# A minibinder against a VCBS repeat-containing protein: nineteen designs in order

Our target is a VCBS repeat-containing protein from Flavobacterium.

Target sequence: MKIFFLSLMIFFSCHCYCQKNIEFHQKDQTQIKIKVVNNFEKLEITNSKNTKTQNIDYIETSITDKEMHFVTEDYNFDGYKDFAVYRTDDGMGVYTIYQIFIYNPANQQFKKLKMPLNYNPECDEFCDVQINKKRKTFQSSCRGGAKWHTDIWKFDKKQNLILTKK

Starting binder: DFRRDYRQHLEQFRDQRPRIIRRFERAAPPGDRAAERHLRDILERYYEQFLRRVRRALEEALQ

This is the structural model for those sequences.
């Protein structure tokens, strides 16, 4: 009597995501490490000053398979590196949408920059963001119909985000 | 903690939805049925993304 061994082949629909590690130094020599998890759905952030891990798991990602991009920049002009993640808009695909995270050197944490809506900005998001180092501003440009709109943002002396007049 | 994670995902979804709608309203002429169908599809996909994130948070909490 032959014993028939059925080899159970389990086909896992495993999508192997290449995990990215992003590393940079702050001006005070603090090393920042960012582990990108699940295609930017989560960022695990560590630093060389302490043992705390910051988890950011609320990043808005594309639902139309737009590529997520990462950039470091000094958005509040305090000399420390901040970061943003950005992607092409899922809707009409005309401009990119930025999510900006500001570094706090007192606790080595990043905080998502909220747009203050009390200024009635032209754009509902930070779009096509460009920095002006000389003016210490950043602009956000979006399109409504055929017309482009630009908001110019600045941090005041208390580090609050304010909308400037065009 | 699952309850904290769920609340964060729910708040993100609630904040995100009106921003998506306003972007479409700015970009599409009134009465454009193709744009309206596209908006509806986009909103459904964002809701599905929210649900997947909640499921993942629950699975992580049950480990």
């Amino acid at each position: 009597m032959k014993i028939f061994f059925l080899s159970l082949m389990i086909f896992f629909s495993c999508h192997c995501y290449c995990q990215k590690n992003i590393e940079f130094h702050q001006k005070d020599q603090t090393q920042i490490k960012i582990k990108v998890v699940n295609n930017f759905e989560k960022l695990e952030i560590t630093n060389s000053k302490n043992t705390k891990t910051q988890n950011i798991d609320y990043i808005e990602t594309s639902i139309t398979d737009k590529e997520m991009h990462f950039v470091t920049e000094d958005y509040n002009f305090d000399g420390y590196k901040d970061f943003a993640v950005y992607r092409t808009d899922d809707g009409m695909g005309v401009y990119t949408i930025y999510q900006i995270f500001i570094y706090n050197p007192a606790n080595q944490q990043f905080k998502k920059l909220k747009m203050p809506l009390n200024y009635n900005p032209e754009c509902d998001e930070f779009c096509d963001v460009q920095i002006n180092k000389k003016r210490k501003t950043f602009q956000s440009s979006c399109r409504g119909g055929a017309k482009w709109h630009t908001d110019i943002w600045k941090f005041d002396k208390k580090q609050n985000l304010i909308l400037t007049k065009k | 903690d699952f309850r904290r994670d769920y609340r964060q995902h729910l708040e993100q979804f609630r904040d995100q939805r009106p921003r998506i709608i306003r972007r479409f309203e700015r970009a599409a002429p009134p009465g454009d049925r193709a744009a309206e169908r596209h908006l509806r599809d986009i909103l459904e996909r964002y809701y599905e993304q929210f649900l997947r994130r909640v499921r993942r948070a629950l699975e992580e909490a049950l480990q």

Every structure and every outcome here is computed, not measured: likely effects, as a structural model predicts them, that nobody has yet verified.

1. The first design makes two substitutions, A to E at position 27 and A to W at position 28. A27, near the end of the binder's helix 1, rests against the target's M92; A28, in the loop that follows, has no steady contact. There is reason to expect that the pair makes binding to the target stronger, by a plain margin, so this design becomes the parent. E27 stays against M92, and W28 now joins it there. The likely reason is the added contact from a large aromatic side chain, though the two substitutions are not separated.

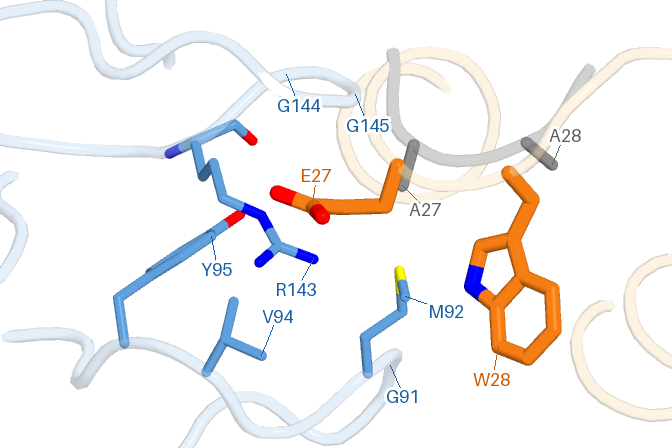
A to E at position 27 and A to W at position 28, near the target's G91, M92 and Y95, with the old side chains in gray, the new ones in orange and the target's residues in blue. The close-ups each come from a single predicted structure, whose polar contacts are dashed; the description keeps to bonds found in a majority of the models.

2. Next come three substitutions in helix 1: Q to E at position 8, E to K at position 11 and R to Q at position 19. Q8 touches the target's Y58, E11 only grazes K114, and R19 forms salt bridges with E60 and E125. The thing to know about this trio is that it is predicted to weaken the interaction with the target greatly. The parent stays. The model no longer settles on one way of docking, so there are no new contacts to read. Losing the positive charge at 19 may matter, but three changes came together.

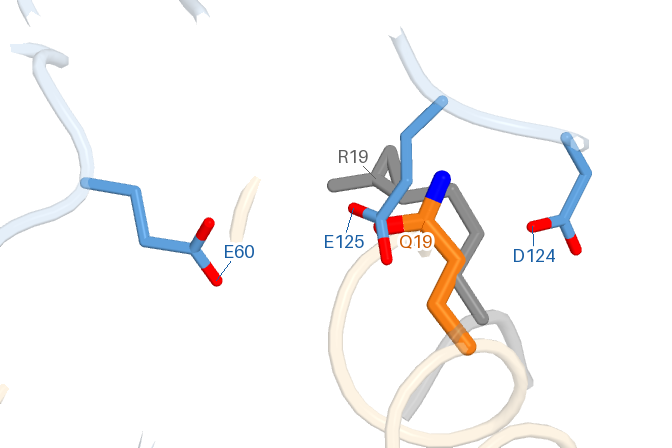
R to Q at position 19, near the target's E60, D124 and E125.

3. This design changes position 19 alone, R to V. The parent's R19 holds those same salt bridges to the target's E60 and E125 and lies against E125. With V at position 19, the binder is predicted to hold the target far less tightly, and the parent stays. Again no reliable docked arrangement emerges. Here the effect is isolated: valine is uncharged and short, so it cannot pair with either acid, which probably explains the loss.

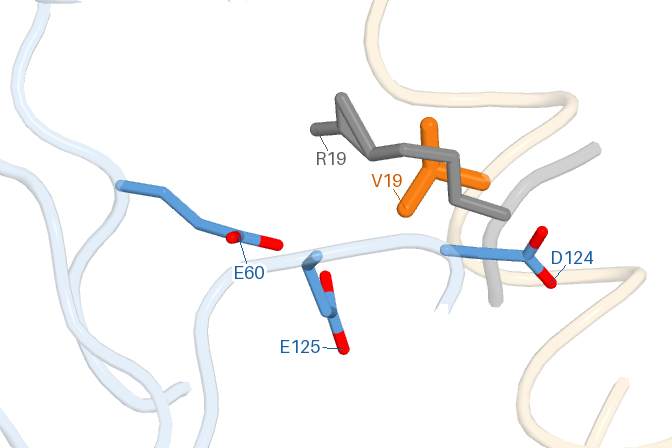
R to V at position 19, near the target's E60, D124 and E125.

4. Now R to M at position 19 is joined by R to Y at position 22. R19 bridges the target's E60 and E125, while R22, one helical turn along, pairs with D124. Predicted affinity after the two substitutions stands far below that of the running best, and the parent is kept. The docked position is once more uncertain. Both substitutions remove a positive charge facing acids, a plausible cause, though the share due to position 22 is unknown.

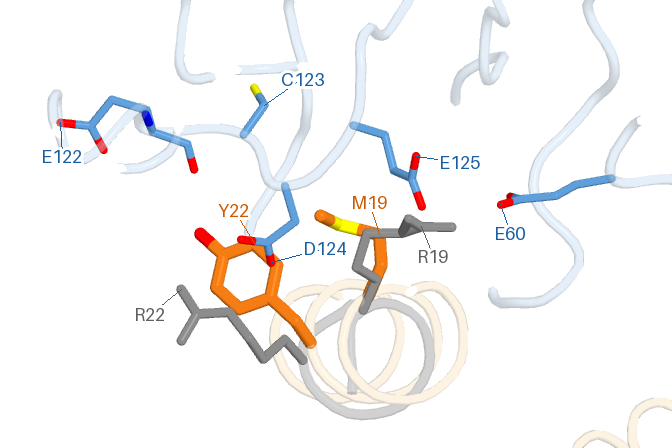
R to M at position 19 and R to Y at position 22, laid onto the parent's pose, near the target's E60, D124 and E125.

5. We move to position 16, in the middle of helix 1, with Q to R. Q16 simply rests against the target's E60. There is reason to expect that this single substitution makes binding to the target much stronger, and the design becomes the new parent. R16 is modelled in salt bridges with E60 and D90, hydrogen-bonded to the backbone of T61, and against I63. It also lies near R87, which has the same charge. The two acids probably outweigh that repulsion.

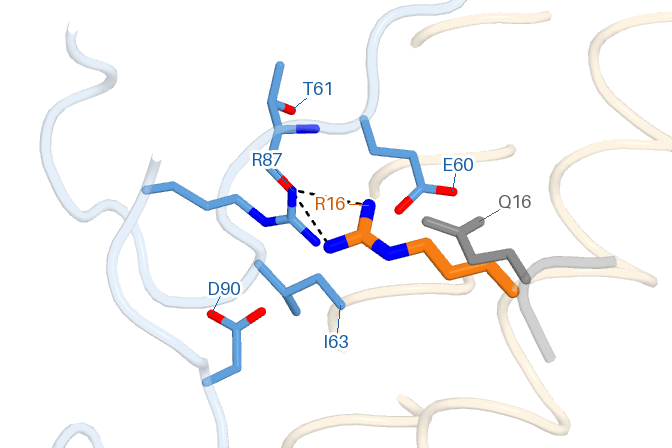
Q to R at position 16, near the target's E60, T61, I63, R87 and D90.

6. Two substitutions in helix 2 follow: E to D at position 36 and Y to H at position 46. E36 has no steady contact with the target, and Y46 lies against I63. The thing to know about this pair is that it is predicted to leave the interaction with the target about as it was. The parent stays. D36 still touches nothing steadily, and H46 keeps the contact with I63. Both residues are aromatic, which may be why the exchange at 46 is tolerated.

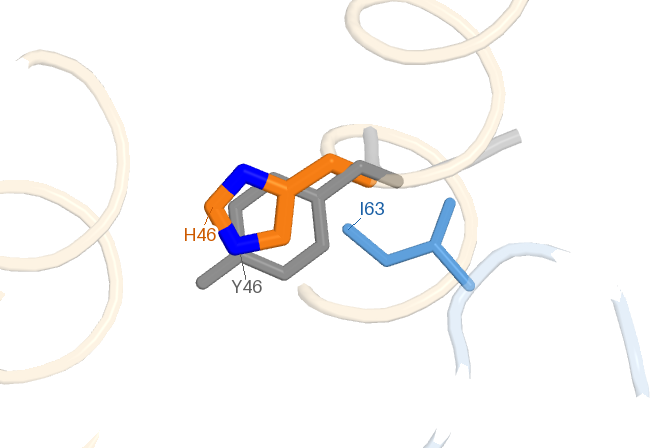
Y to H at position 46, near the target's I63.

7. This design combines D to E at position 5, Q to L at position 12 and R to Q at position 16, all in helix 1. D5 hydrogen-bonds to the target's Y58, Q12 to the backbone of Y58, and R16 makes the contacts we have just seen. With these three substitutions, the binder is predicted to hold the target far less tightly, so the parent stays. E5 ends up near D57, a like charge; L12 keeps contact with Y58 but loses the hydrogen bond; Q16 merely rests against E60. The loss of charge at 16 probably contributes, since that position had a large effect by itself. The other two shares are unresolved.

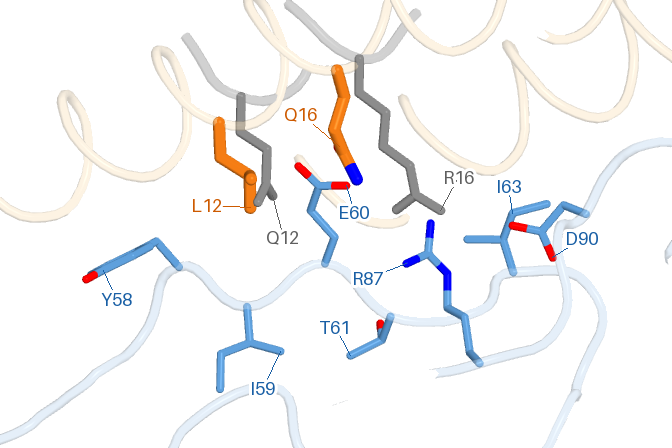
R to Q at position 16 and Q to L at position 12, near the target's Y58, E60, T61, I63 and D90.

8. Back in helix 2, we have R to V at position 45 and R to F at position 56. R45 touches the target's I63 and pairs with D65; R56 touches N38 and pairs with E41. Predicted affinity after this double substitution stands below that of the running best, and the parent is retained. V45 still meets I63, but F56 has no steady contact. Phenylalanine cannot replace a salt bridge to E41, a likely part of the loss, though the pair was not separated.

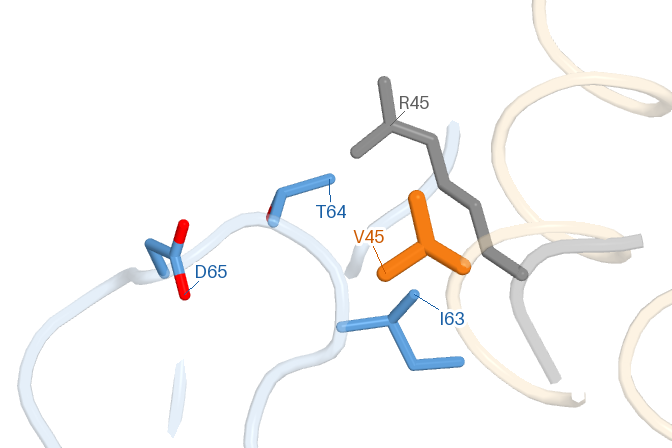
R to V at position 45, near the target's I63, T64 and D65.

9. Three helix 1 substitutions come next: Q to F at position 12, R to M at position 19 and R to F at position 26. Q12 hydrogen-bonds to the backbone of the target's Y58, R19 bridges E60 and E125, and R26 pairs with D124, touches G144 and shares a backbone hydrogen bond with G145. There is reason to expect that the trio makes binding to the target much weaker. The parent stays. No dependable pose remains to examine. Two arginines facing acids are gone, which probably hurts, but the shares cannot be divided.

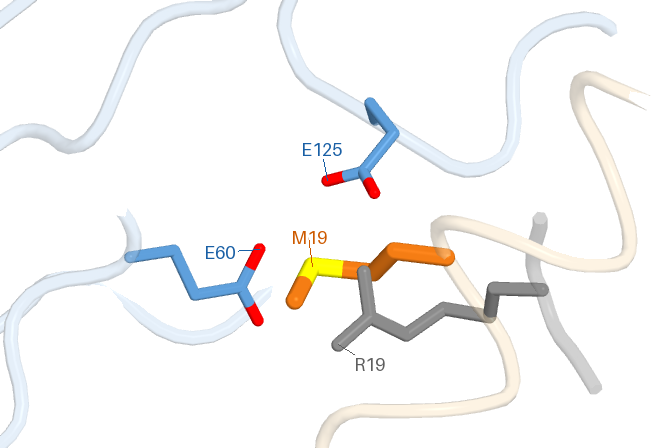
R to M at position 19, laid onto the parent's pose, near the target's E60 and E125.

10. Here Y to H at position 46 is tried alone. Y46 lies against the target's I63. The thing to know about this substitution is that it is predicted to leave the interaction with the target essentially unchanged, and the parent stays. H46 also sits against I63. The surviving contact fits the even result, and suggests that tyrosine's extra size is not needed here.

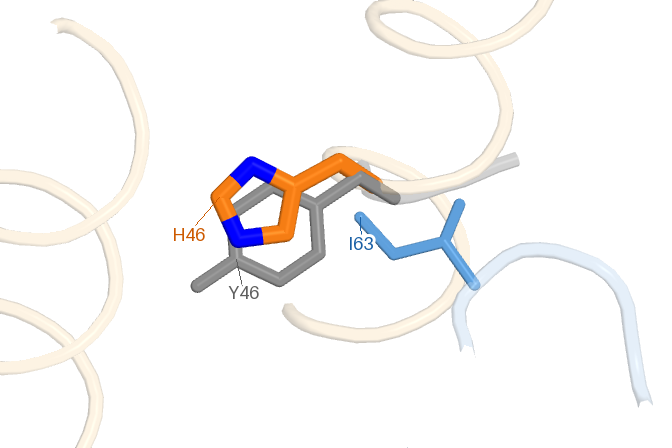
Y to H at position 46, near the target's I63.

11. This design pairs E to A at position 27 with R to Y at position 53. E27 touches the target's M92 and hydrogen-bonds to Y95, although D89 lies close with the same charge. R53, in helix 2, pairs with E41 and hydrogen-bonds to T61 and the backbone of I59. With both substitutions, the binder is predicted to hold the target far less tightly; the parent is unchanged. A27 keeps only M92, and Y53 has no steady contact. Polar links vanish at both sites, so neither can be singled out.

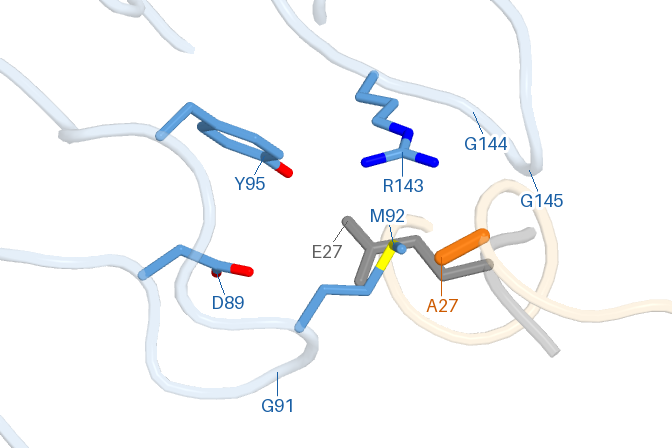
E to A at position 27, near the target's D89, M92 and Y95.

12. Position 45 is now changed alone, R to L. R45 touches the target's I63 and pairs with D65. Predicted affinity after this substitution stands about level with that of the running best, so the parent stays. L45 only brushes I63 and T64, and the bridge to D65 is gone. Evidently that bridge adds little in the model, perhaps because leucine suits the nonpolar I63 about as well.

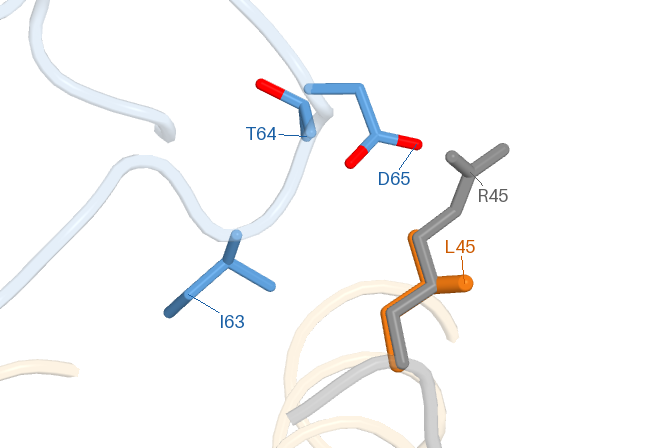
R to L at position 45, near the target's I63, T64 and D65.

13. Three substitutions are combined: P to A at position 18, R to L at position 45 and Y to H at position 46. P18, in helix 1, has no steady contact with the target; R45 touches I63 and pairs with D65; Y46 touches I63. There is reason to expect that the combination makes binding to the target stronger, plainly so, and it becomes the new parent. A18 still touches nothing steadily, while L45 and H46 both meet I63. The contacts do not explain the gain. Proline fits poorly inside a helix, so alanine may steady the binder itself, but P18A was never tried alone.

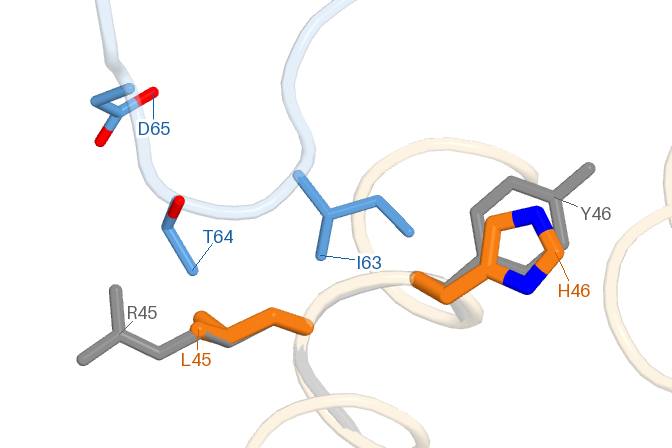
R to L at position 45 and Y to H at position 46, near the target's I63, T64 and D65.

14. Helix 1 again: H to L at position 9, Q to R at position 12 and R to Y at position 19. H9 touches the target's Y58, Q12 hydrogen-bonds to the backbone of Y58, and R19 bridges E60 and E125. The thing to know about this trio is that it is predicted to weaken the interaction with the target greatly. The parent stays. L9 loses steady contact, R12 gains a salt bridge with D57, and Y19 hydrogen-bonds to E125 but no longer reaches E60. An uncharged tyrosine is probably a poor stand-in for arginine between two acids.

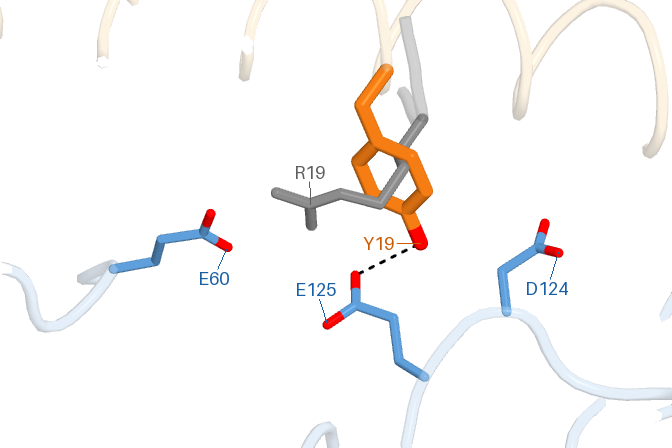
R to Y at position 19, near the target's E60, D124 and E125.

15. Next, R to W at position 19 and R to Y at position 56. R19 bridges the target's E60 and E125; R56 touches N38 and pairs with E41. With these substitutions, the binder is predicted to hold the target far less tightly, and the parent stays. W19 spreads over I97, D124 and E125, while Y56 just grazes N38. Salt bridges disappear at both positions, and tryptophan's broad contact seemingly does not make up for them.

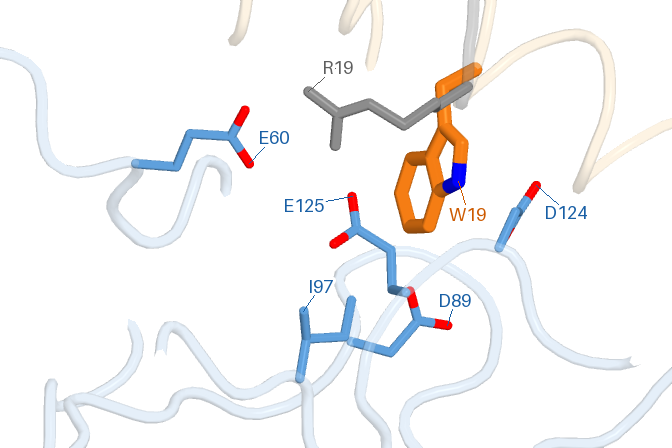
R to W at position 19, near the target's E60, I97, D124 and E125.

16. One substitution now, R to M at position 23 in helix 1. R23 forms salt bridges with the target's D89, D124 and E125. Predicted affinity after this change stands about level with that of the running best, and the parent is kept. M23 rests against G91 instead. Neighboring arginines still face D124 and E125, so the charge at 23 may be partly redundant.

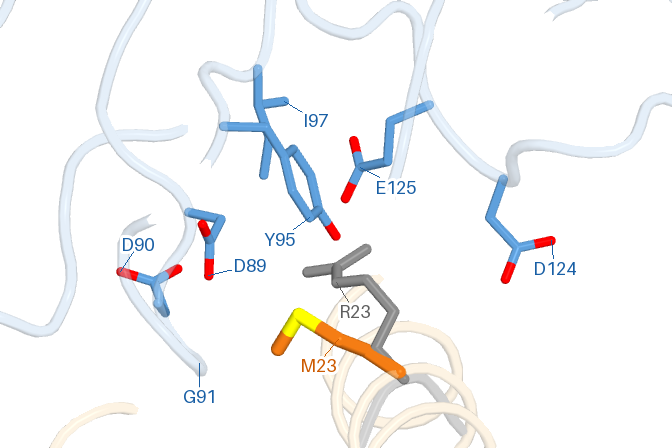
R to M at position 23, near the target's D89, G91, D124 and E125.

17. Position 53 is tested alone, R to H. R53 pairs with the target's E41 and hydrogen-bonds to T61 and the backbone of I59. There is reason to expect that this substitution makes binding to the target neither clearly stronger nor clearly weaker, so the parent stays. H53 drops the links to I59 and T61 but hydrogen-bonds to E41. Keeping a polar partner for E41 may be enough.

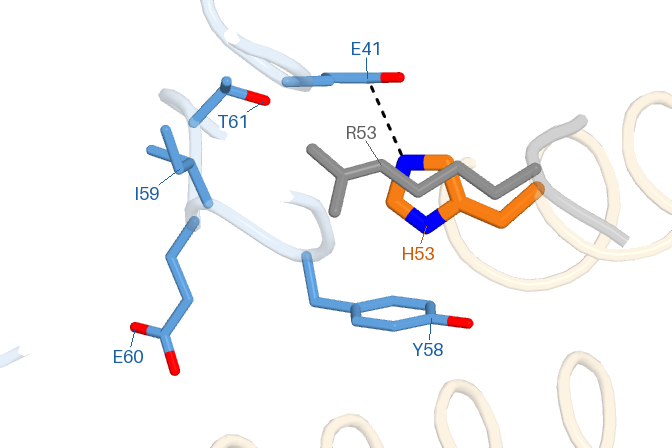
R to H at position 53, near the target's E41, I59 and T61.

18. Three larger changes arrive together: R to Y at position 26, L to W at position 45 and Q to F at position 49. R26 pairs with the target's D124 and touches G144, L45 touches I63, and Q49 hydrogen-bonds to T61 and the backbone of S62. The thing to know about this trio is that it is predicted to weaken the interaction with the target. The parent remains. Y26 reaches R143 and H149, W45 shifts to T64, and F49 rests against I63. The salt bridge to D124 and the hydrogen bonds from 49 are lost, either of which could contribute.

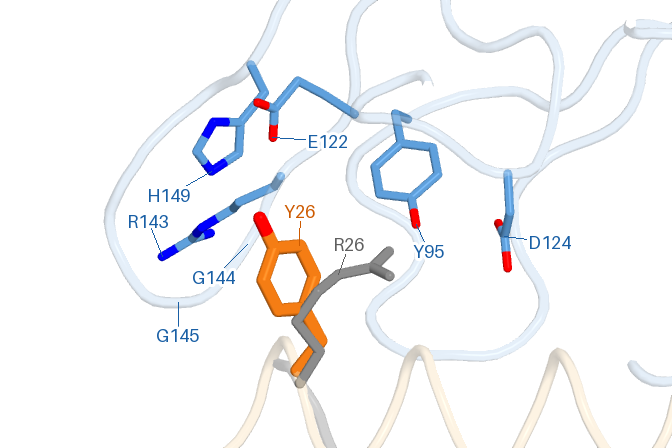
R to Y at position 26, near the target's D124, R143, G144 and H149.

19. The last design has R to Q at position 16, L to R at position 45 and H to Y at position 46. R16 bridges the target's E60 and D90, and L45 and H46 both touch I63. With this trio, the binder is predicted to hold the target far less tightly, so the parent stands. Q16 keeps only E60, even though R45 regains D65 and Y46 hydrogen-bonds to D90. Lost charge at 16 is the likeliest main cause, because R and L at 45, and Y and H at 46, came out about even when exchanged singly.

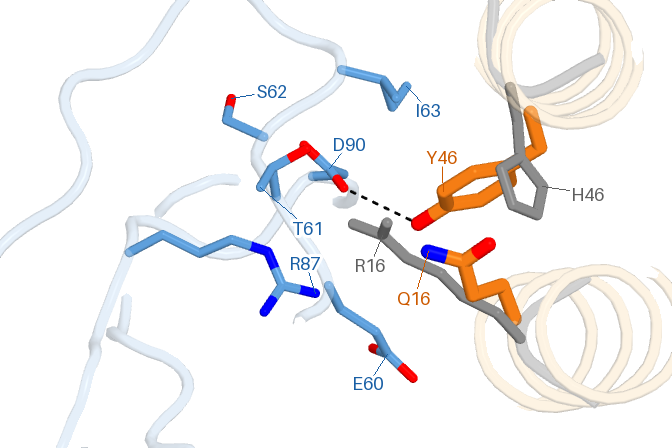
R to Q at position 16 and H to Y at position 46, near the target's E60, T61, I63 and D90.

The overall best is therefore the thirteenth design, predicted to bind far more strongly than the start.

Final binder: DFRRDYRQHLEQFRDRRARIIRRFEREWPPGDRAAERHLRDILELHYEQFLRRVRRALEEALQ

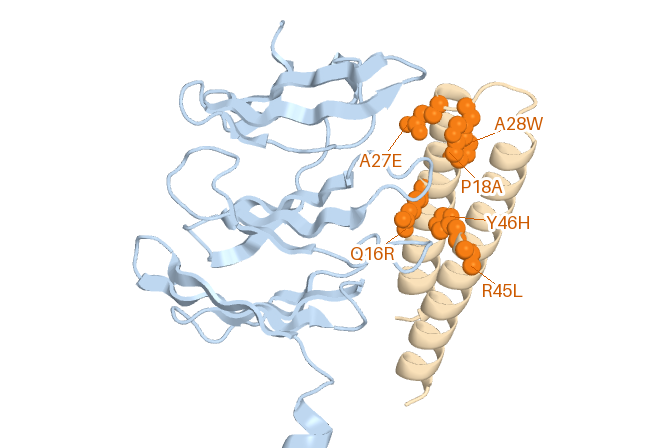
The whole final complex, with the target in pale blue, the binder in pale orange and the side chains that differ from the start as orange spheres.

So what does this target want? Above all, the predictions favor positive charge from helix 1 against its acidic surface. Arginine at 16, facing E60 and D90, and arginine at 19, facing E60 and E125, have the clearest support. Glutamine at 16 does worse, and at 19 every replacement tried, whether small, polar or aromatic, comes out far worse, with valine showing it alone. R22 and R26 face D124 and are sensible to keep, but their effects were never isolated. Position 23 is more forgiving.

At the end of helix 1, E27 and W28 are favored as a pair beside M92. In helix 2, positions 45 and 46 meet I63 and accept several side chains: leucine or arginine at 45, histidine or tyrosine at 46. Position 53 wants a polar partner for E41, and histidine serves about as well as arginine. R56 also pairs with E41, and both designs that put an aromatic there do worse, though always alongside another change.

Near Y58, the predictions give reason for caution about replacing Q12, again without an isolated test. The main thing to avoid is giving up the charges at 16 and 19 for bulk or neutral polarity.